Client: My target is thioredoxin, a small redox protein. The site of interest is the loop holding its active-site cysteines and the neighbouring surface.

Target: MGKYIDLNKNNIKENIQEGVVLVDFWAPWCGPCRMLAPAIDQLAEEFENKAKICKVNTEEEPDLTSEYQVRSIPTILFFKNGEIVDQMIGATTKAKLEEKLNSLL

Starting nanobody: EVQLVESGGGVVQPGRSLRLSCAASGFTFSSYTMSWVRQAPGKGLEWIGDINTKGTTNYNPSLKSLVTISRDDSTNTLYLQMNSLRAEDTAIYYCAKPVYSGNSYYYLWGKGTLVTVSS

A model of the two together, with the target as the first chain:
């Protein structure tokens, strides 16, 4: 069963280096972040072996928000082979996230 | 364009009080619940509290006795009053606004104002 990967300052570089990676920046106190969470869980399962689905808890990870210039949550960054290739800001649908991931594979 | 500009930060001694301001523009300020969040050195984004359009406040239980949020809709300004400041309250303080744009729902925050609590 696929699960999302929790990123921190120590493992983020190794997890975004290759392939297609989705990173969801969120916080527990953030309502729209909680609305998005089920979609992220489902994508992690559905994209197992196709793309990495990751989350950064901005309440617990002090430097990553500023390093990636995140000024809103939820913010979803899409990486391909280590480079940011797209982003989506705000709670969105699983369908829109799935469409974007498939377009990057 | 939505702009949130925090101010009022600086160096203060432990036990003192400080009031922060957030000047808002680019939206109808009186129509939105507004929030304060902060980020201490080595810590993530911590929610402080919010104030709705009718002036009702909600606070992080761990900070409730130390902070008071208010708003002045005539000047589009959000305030954070902090009392009995401690070294652990050293942080960058941000005001934050919900955004509802199409199907998108998120919080946006400003550049922040630094508060350093030091003797």
């Amino acid at each position: 069963m696929g699960k999302y990967i929790d990123l921190n300052k120590n493992n983020i570089k190794e997890n975004i280096q290759e392939g297609v990676v989705l990173v969801d920046f969120w916080a527990p106190w953030c309502g729209p972040c909680r609305m998005l969470a089920p979609a992220i869980d489902q994508l992690a399962e559905e994209f197992e072996n196709k793309a990495k689905i990751c989350k950064v808890n901005t309440e617990e990870e002090p430097d990553l928000t500023s390093e990636y210039q995140v000024r809103s949550i939820p913010t979803i960054l899409f990486f391909k082979n280590g480079e940011i290739v797209d982003q989506m800001i705000g709670a969105t649908t699983k369908a829109k996230l799935e469409e974007k991931l498939n377009s990057l594979l | 364009e939505v702009q949130l500009v925090e101010s009022g930060g600086g160096v203060v001694q432990p036990g003192r009080s400080l009031r922060l301001s957030c000047a808002a523009s680019g939206f109808t300020f009186s129509s939105y619940t507004m929030s304060w969040v902060r980020q201490a050195p080595g810590k993530g984004l911590e929610w402080i509290g919010d104030i709705n359009t009718k002036g009702t406040t909600n606070y992080n239980p761990s900070l409730k006795s130390l902070v008071t949020i208010s708003r002045d809709d005539s000047t589009n300004t959000l305030y954070l009053q902090m009392n009995s400041l401690r070294a652990e309250d050293t942080a960058i303080y941000y005001c934050a606004k919900p955004v509802y744009s199409g199907n998108s729902y998120y919080y946006l925050w400003g550049k922040g104002t630094l508060v350093t609590v030091s003797s």

Consultant: Nothing here is measured in a lab: structures and outcomes alike are computed predictions. Numbering is sequential along each chain, not by an antibody scheme, and the incumbent is the best design so far.

Client: The start has no reliable pose, so the contacts of its S104, in CDR3, are unknown. Can S104->L out-bind it?

Consultant: No, it is predicted to fall short. The variant has no reliable pose either, so contacts cannot say why.

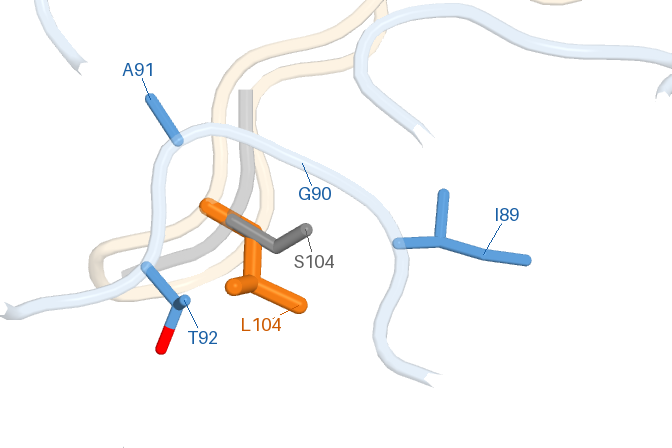
S104->L near target I89, G90, A91 and T92, with the old side chain gray, the new orange and target residues blue. Here and below, any dashes link polar atoms that lie close in one sampled model; some don't hold up in repeat predictions, and the text doesn't count them.

Client: Does T56->I in CDR2, also without known contacts, improve binding over the start?

Consultant: No, predicted binding is on a par, and the pose stays uncertain.

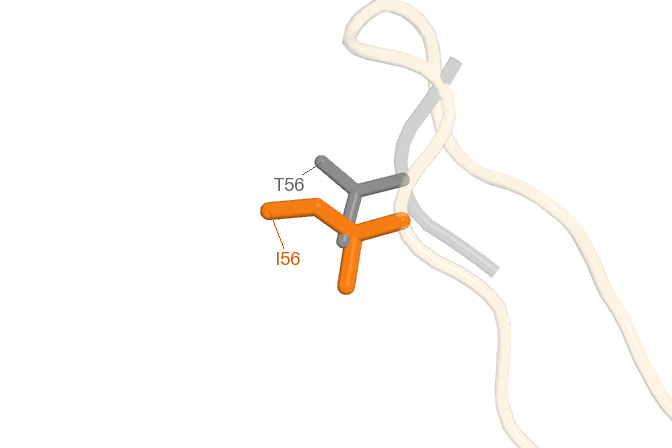
T56->I, with no target residue close enough to draw.

Client: Up, down or flat: binding after Y105->W, in the unplaced CDR3?

Consultant: Flat, as modelled. The larger ring settles no pose, and the start remains the incumbent.

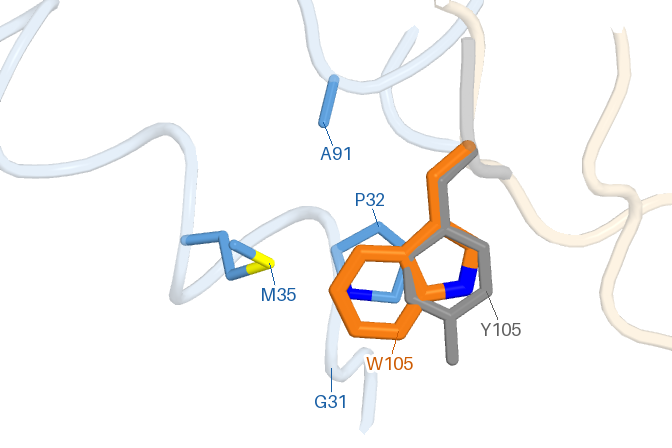
Y105->W near target G31, P32, M35 and A91.

Client: Describe how T56->I + P98->L + S101->N binds compared with the start. The last two are in CDR3, and none has known contacts.

Consultant: It is predicted to bind far more tightly and becomes the incumbent. In a now credible pose, L98 rests on target P32 and N101 hydrogen-bonds to the backbone of target I89, while I56 makes no lasting contact. Replacing proline may free the loop, and asparagine reaches farther than serine, but no single mutation can take the credit.

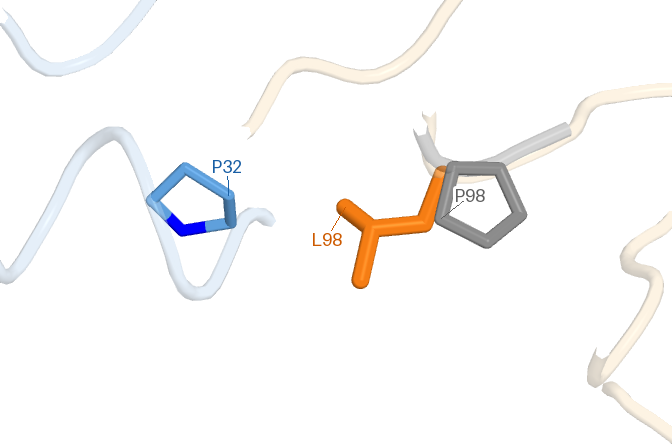
P98->L beside target P32.

Client: Binder S104 now lies against target A91 and hydrogen-bonds to its backbone. Does S104->L retain, exceed or fall short of the incumbent's binding?

Consultant: It falls far short in the prediction, with no dependable pose. Leucine cannot make the hydroxyl's bond and probably crowds the target backbone.

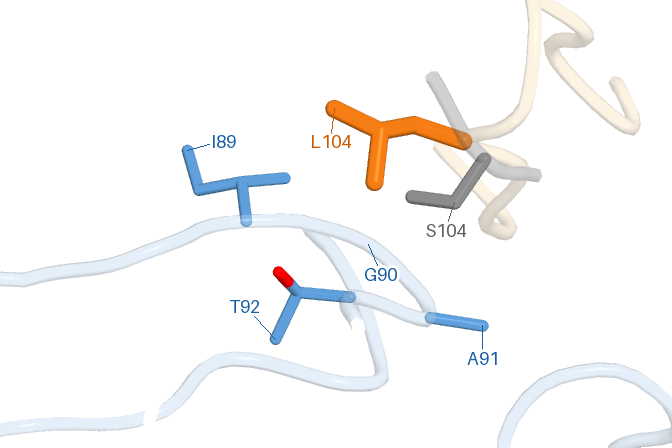
S104->L near target I89, G90, A91 and T92.

Client: Y106 in CDR3 packs against target S72, I89 and G90. I'm worried Y106->Q might wreck binding. Should I be?

Consultant: Yes, binding is predicted to worsen sharply, and the pose becomes uncertain. A polar amide may lose its water here without finding hydrogen-bond partners.

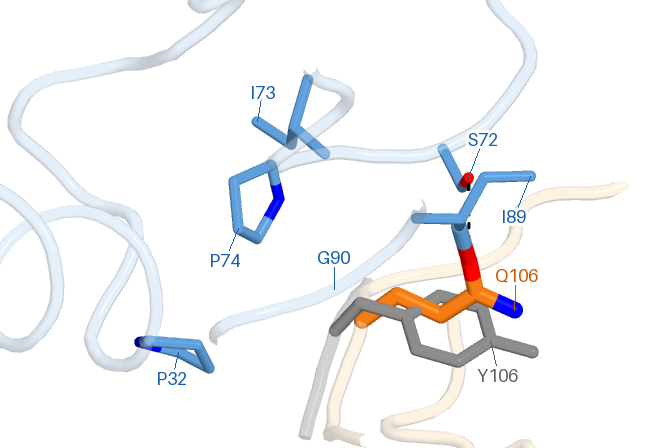
Y106->Q among target S72, I73, P74, I89 and G90.

Client: Can Y106->R, replacing that same packed ring, out-bind the incumbent?

Consultant: No, it is predicted to fall far short, with no settled pose. Burying a long, charged side chain among uncharged residues is probably costly.

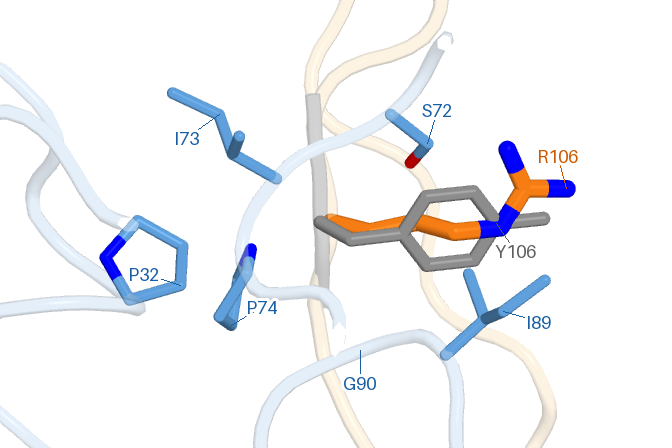
Y106->R among target S72, I73, P74, I89 and G90.

Client: S104->G removes the side chain bonded to target A91. Does binding improve over the incumbent?

Consultant: Yes, predicted binding improves, making this the incumbent. G104 only grazes target G90 and A91. Binder N103 gains a hydrogen bond to target K96, while framework W109 loses its backbone bond with target R71. Glycine's smallness and flexibility may let the loop settle better.

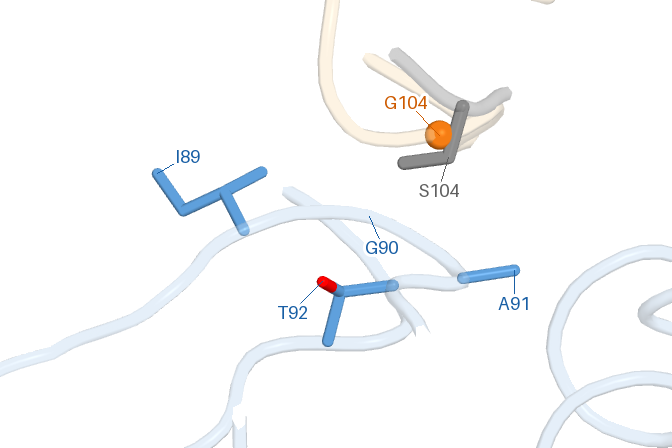
S104->G near target I89, G90, A91 and T92.

Client: Take L98->N + N101->M + Y107->W. L98 touches target P32, and N101 bonds to target I89. Y107, also in CDR3, covers target W29, C30 and P32 and pairs backbones with I73. Up, down or flat?

Consultant: Down, steeply, as modelled, with no trustworthy pose. Lost nonpolar packing, a lost hydrogen bond or an oversized ring could each contribute.

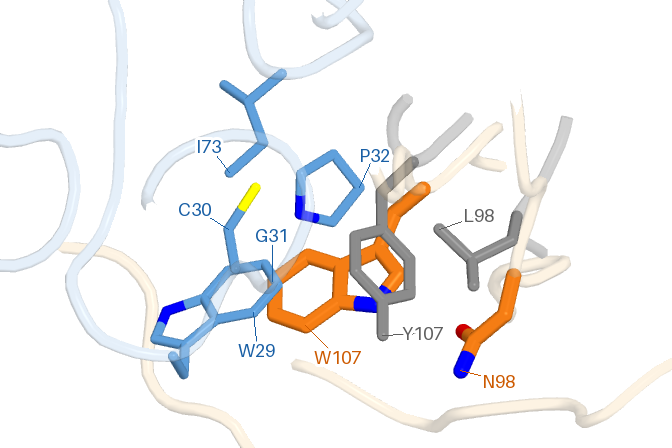
Y107->W and L98->N laid onto the earlier design's pose, near target W29, C30, P32 and I73.

Client: In CDR3, N103 bonds to target K96, Y105 touches target P32 and pairs backbones with A91, and Y107 covers the cysteine loop. How does N103->G + Y105->F + Y107->F bind?

Consultant: More weakly than the incumbent, by prediction. Both phenylalanines keep the tyrosines' contacts, whereas G103 merely brushes target A91, T92 and K96. That suggests position 103, though this variant cannot isolate it.

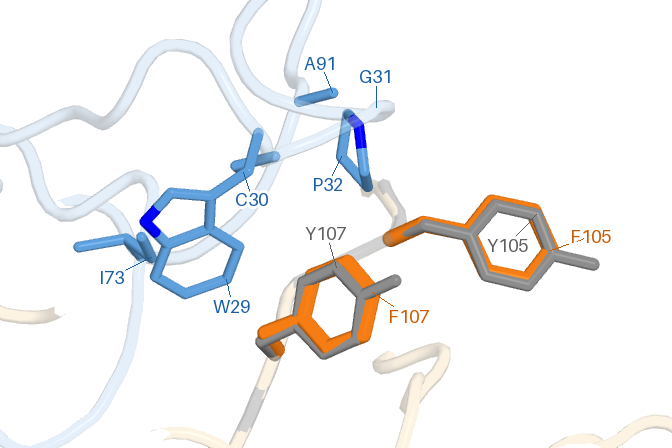
Y107->F and Y105->F near target W29, C30, P32, I73 and A91.

Client: Does N103->G alone, removing the amide that meets target K96, retain, exceed or fall short of the incumbent's binding?

Consultant: It is predicted to fall short. Glycine again makes only glancing contact, so this mutation suffices for a decline, perhaps through the missing bond or a floppier loop.

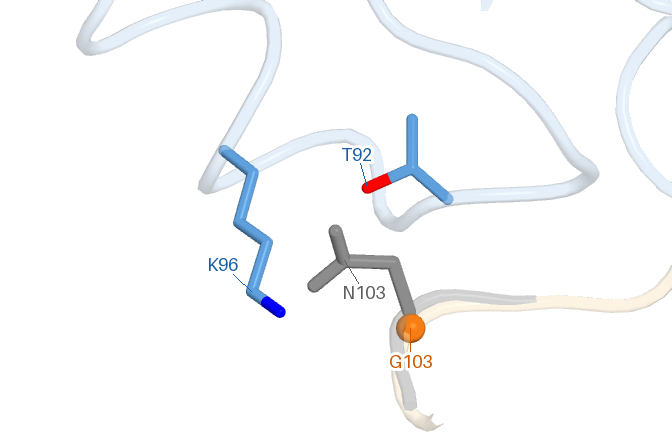
N103->G near target T92 and K96.

Client: Should I worry about Y106->W, which enlarges the ring lying on target S72, I89 and G90?

Consultant: Yes, binding is expected to worsen greatly, and no reliable pose remains. Being aromatic is not enough, and the indole is probably too bulky.

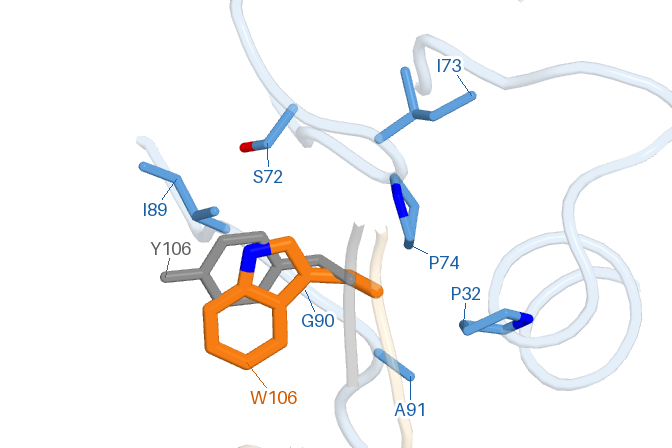
Y106->W among target S72, P74, I89, G90 and A91.

Client: With G104 now in place and Y106 on those same residues, can Y106->R out-bind the incumbent?

Consultant: No, predicted binding again falls far short, without a clear pose. The nearby glycine apparently makes arginine no easier to accommodate.

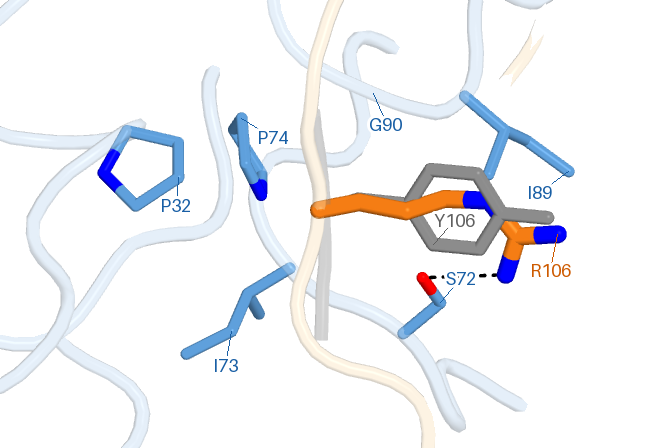
Y106->R among target S72, I73, P74, I89 and G90.

Client: N103->W swaps the partner of target K96 for a large ring. Is binding improved over the incumbent?

Consultant: No, computed binding declines. W103 leans on target T92 and binder W109 regains its backbone bond with target R71, but the K96 bond goes and binder Y107 loses its packing against target P32. The ring may shift the loop at a cost the new contacts do not repay.

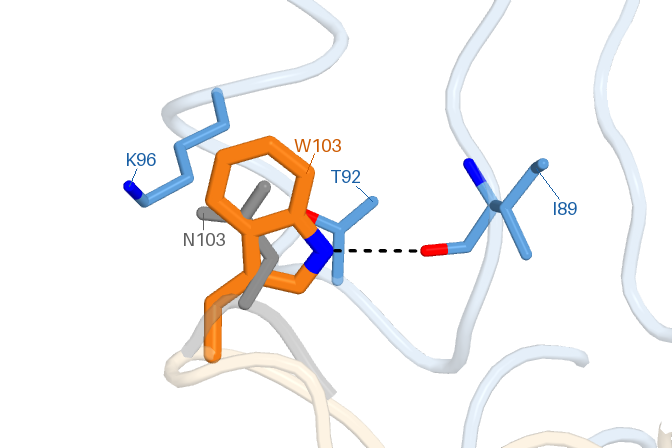
N103->W near target I89, T92 and K96.

Client: Binder G104 hardly touches target G90 and A91. Up, down or flat after G104->M?

Consultant: Far down, in the prediction. M104 packs against target A91 and T92, and the W109 bond to target R71 returns, but binder N101 and N103 lose their bonds to target I89 and K96. As with leucine, bulk here probably displaces the loop.

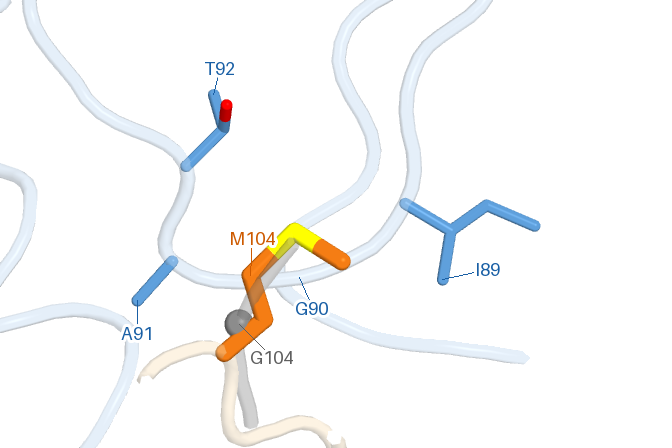
G104->M near target I89, G90, A91 and T92.

Client: Describe binding after Y106->A, which trims the ring on target S72, I89 and G90 to a methyl.

Consultant: It is predicted to bind more tightly and becomes the incumbent. A106 only skims target S72, I73, P74, I89 and G90. However, framework L45 gains packing on target T58, N101 gains packing on target I89, and the Y107 backbone bonds to target S72, although N103 loses its bond to target K96. A small nonpolar residue may let its neighbours seat better, without the polarity of glutamine and arginine or the bulk of tryptophan.

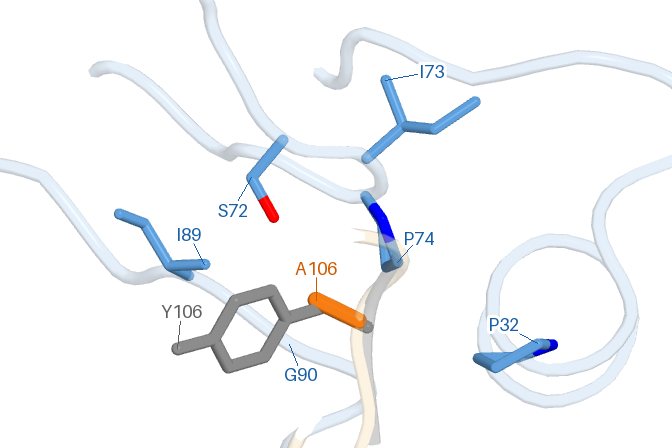
Y106->A among target S72, I73, P74, I89 and G90.

Client: Binder N103 now just brushes the target around A91. Y105 still meets target P32 and A91, and Y107 meets target W29, C30, S72 and I73. Does N103->V + Y105->G + Y107->R retain, exceed or fall short of the incumbent's binding?

Consultant: It falls far short, as modelled, and cannot be placed reliably. Losing both rings probably strips the packing from the cysteine loop, though the three effects cannot be separated.

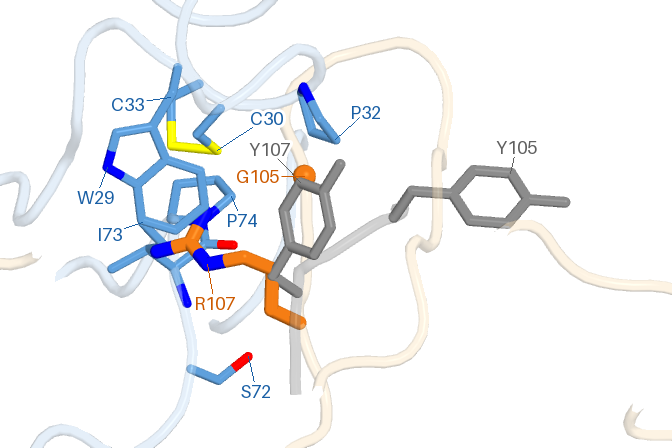
Y107->R and Y105->G laid onto the earlier design's pose, near target W29, C30, P32, S72 and I73.

Client: Which design is best overall?

Consultant: The one carrying T56->I + P98->L + S101->N + S104->G + Y106->A. It has a confidently modelled interface and is predicted to bind far better than the start.

Final sequence: EVQLVESGGGVVQPGRSLRLSCAASGFTFSSYTMSWVRQAPGKGLEWIGDINTKGITNYNPSLKSLVTISRDDSTNTLYLQMNSLRAEDTAIYYCAKLVYNGNGYAYLWGKGTLVTVSS

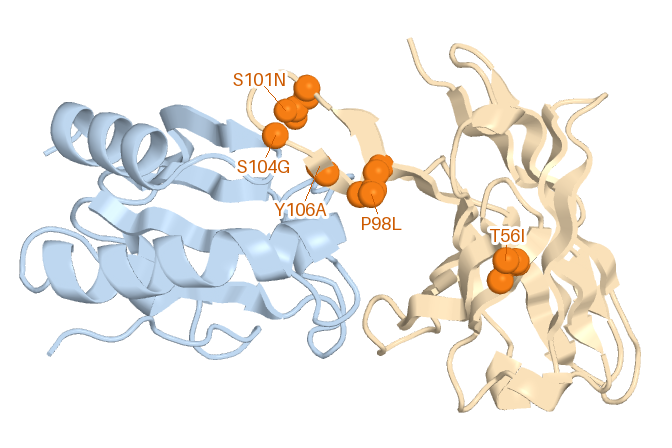
The final complex, with the target pale blue, the binder pale orange and side chains that differ from the start as orange spheres.

Client: What does this target want from a binder?

Consultant: The predictions favor a CDR3 that lies along the target's exposed backbone, with Y105 pairing with target A91 and Y107 with target I73. Nonpolar and aromatic side chains cover the cysteine loop: L98 and Y105 on target P32, and Y107 on target W29 and C30. The N101 amide bonds to target I89. The framework contributes too, with V37, L45 and W47 around target W29, L45 also on target T58, and W109 against target R71, S72 and I73.

Between those anchors, the predictions favor glycine at binder position 104 and alanine at 106. Asparagine beats glycine and tryptophan at 103, although its bond to target K96 is absent from the final design. They disfavor bulk at 104, glutamine, arginine or tryptophan at 106, and, less certainly, giving up the rings at 105 and 107.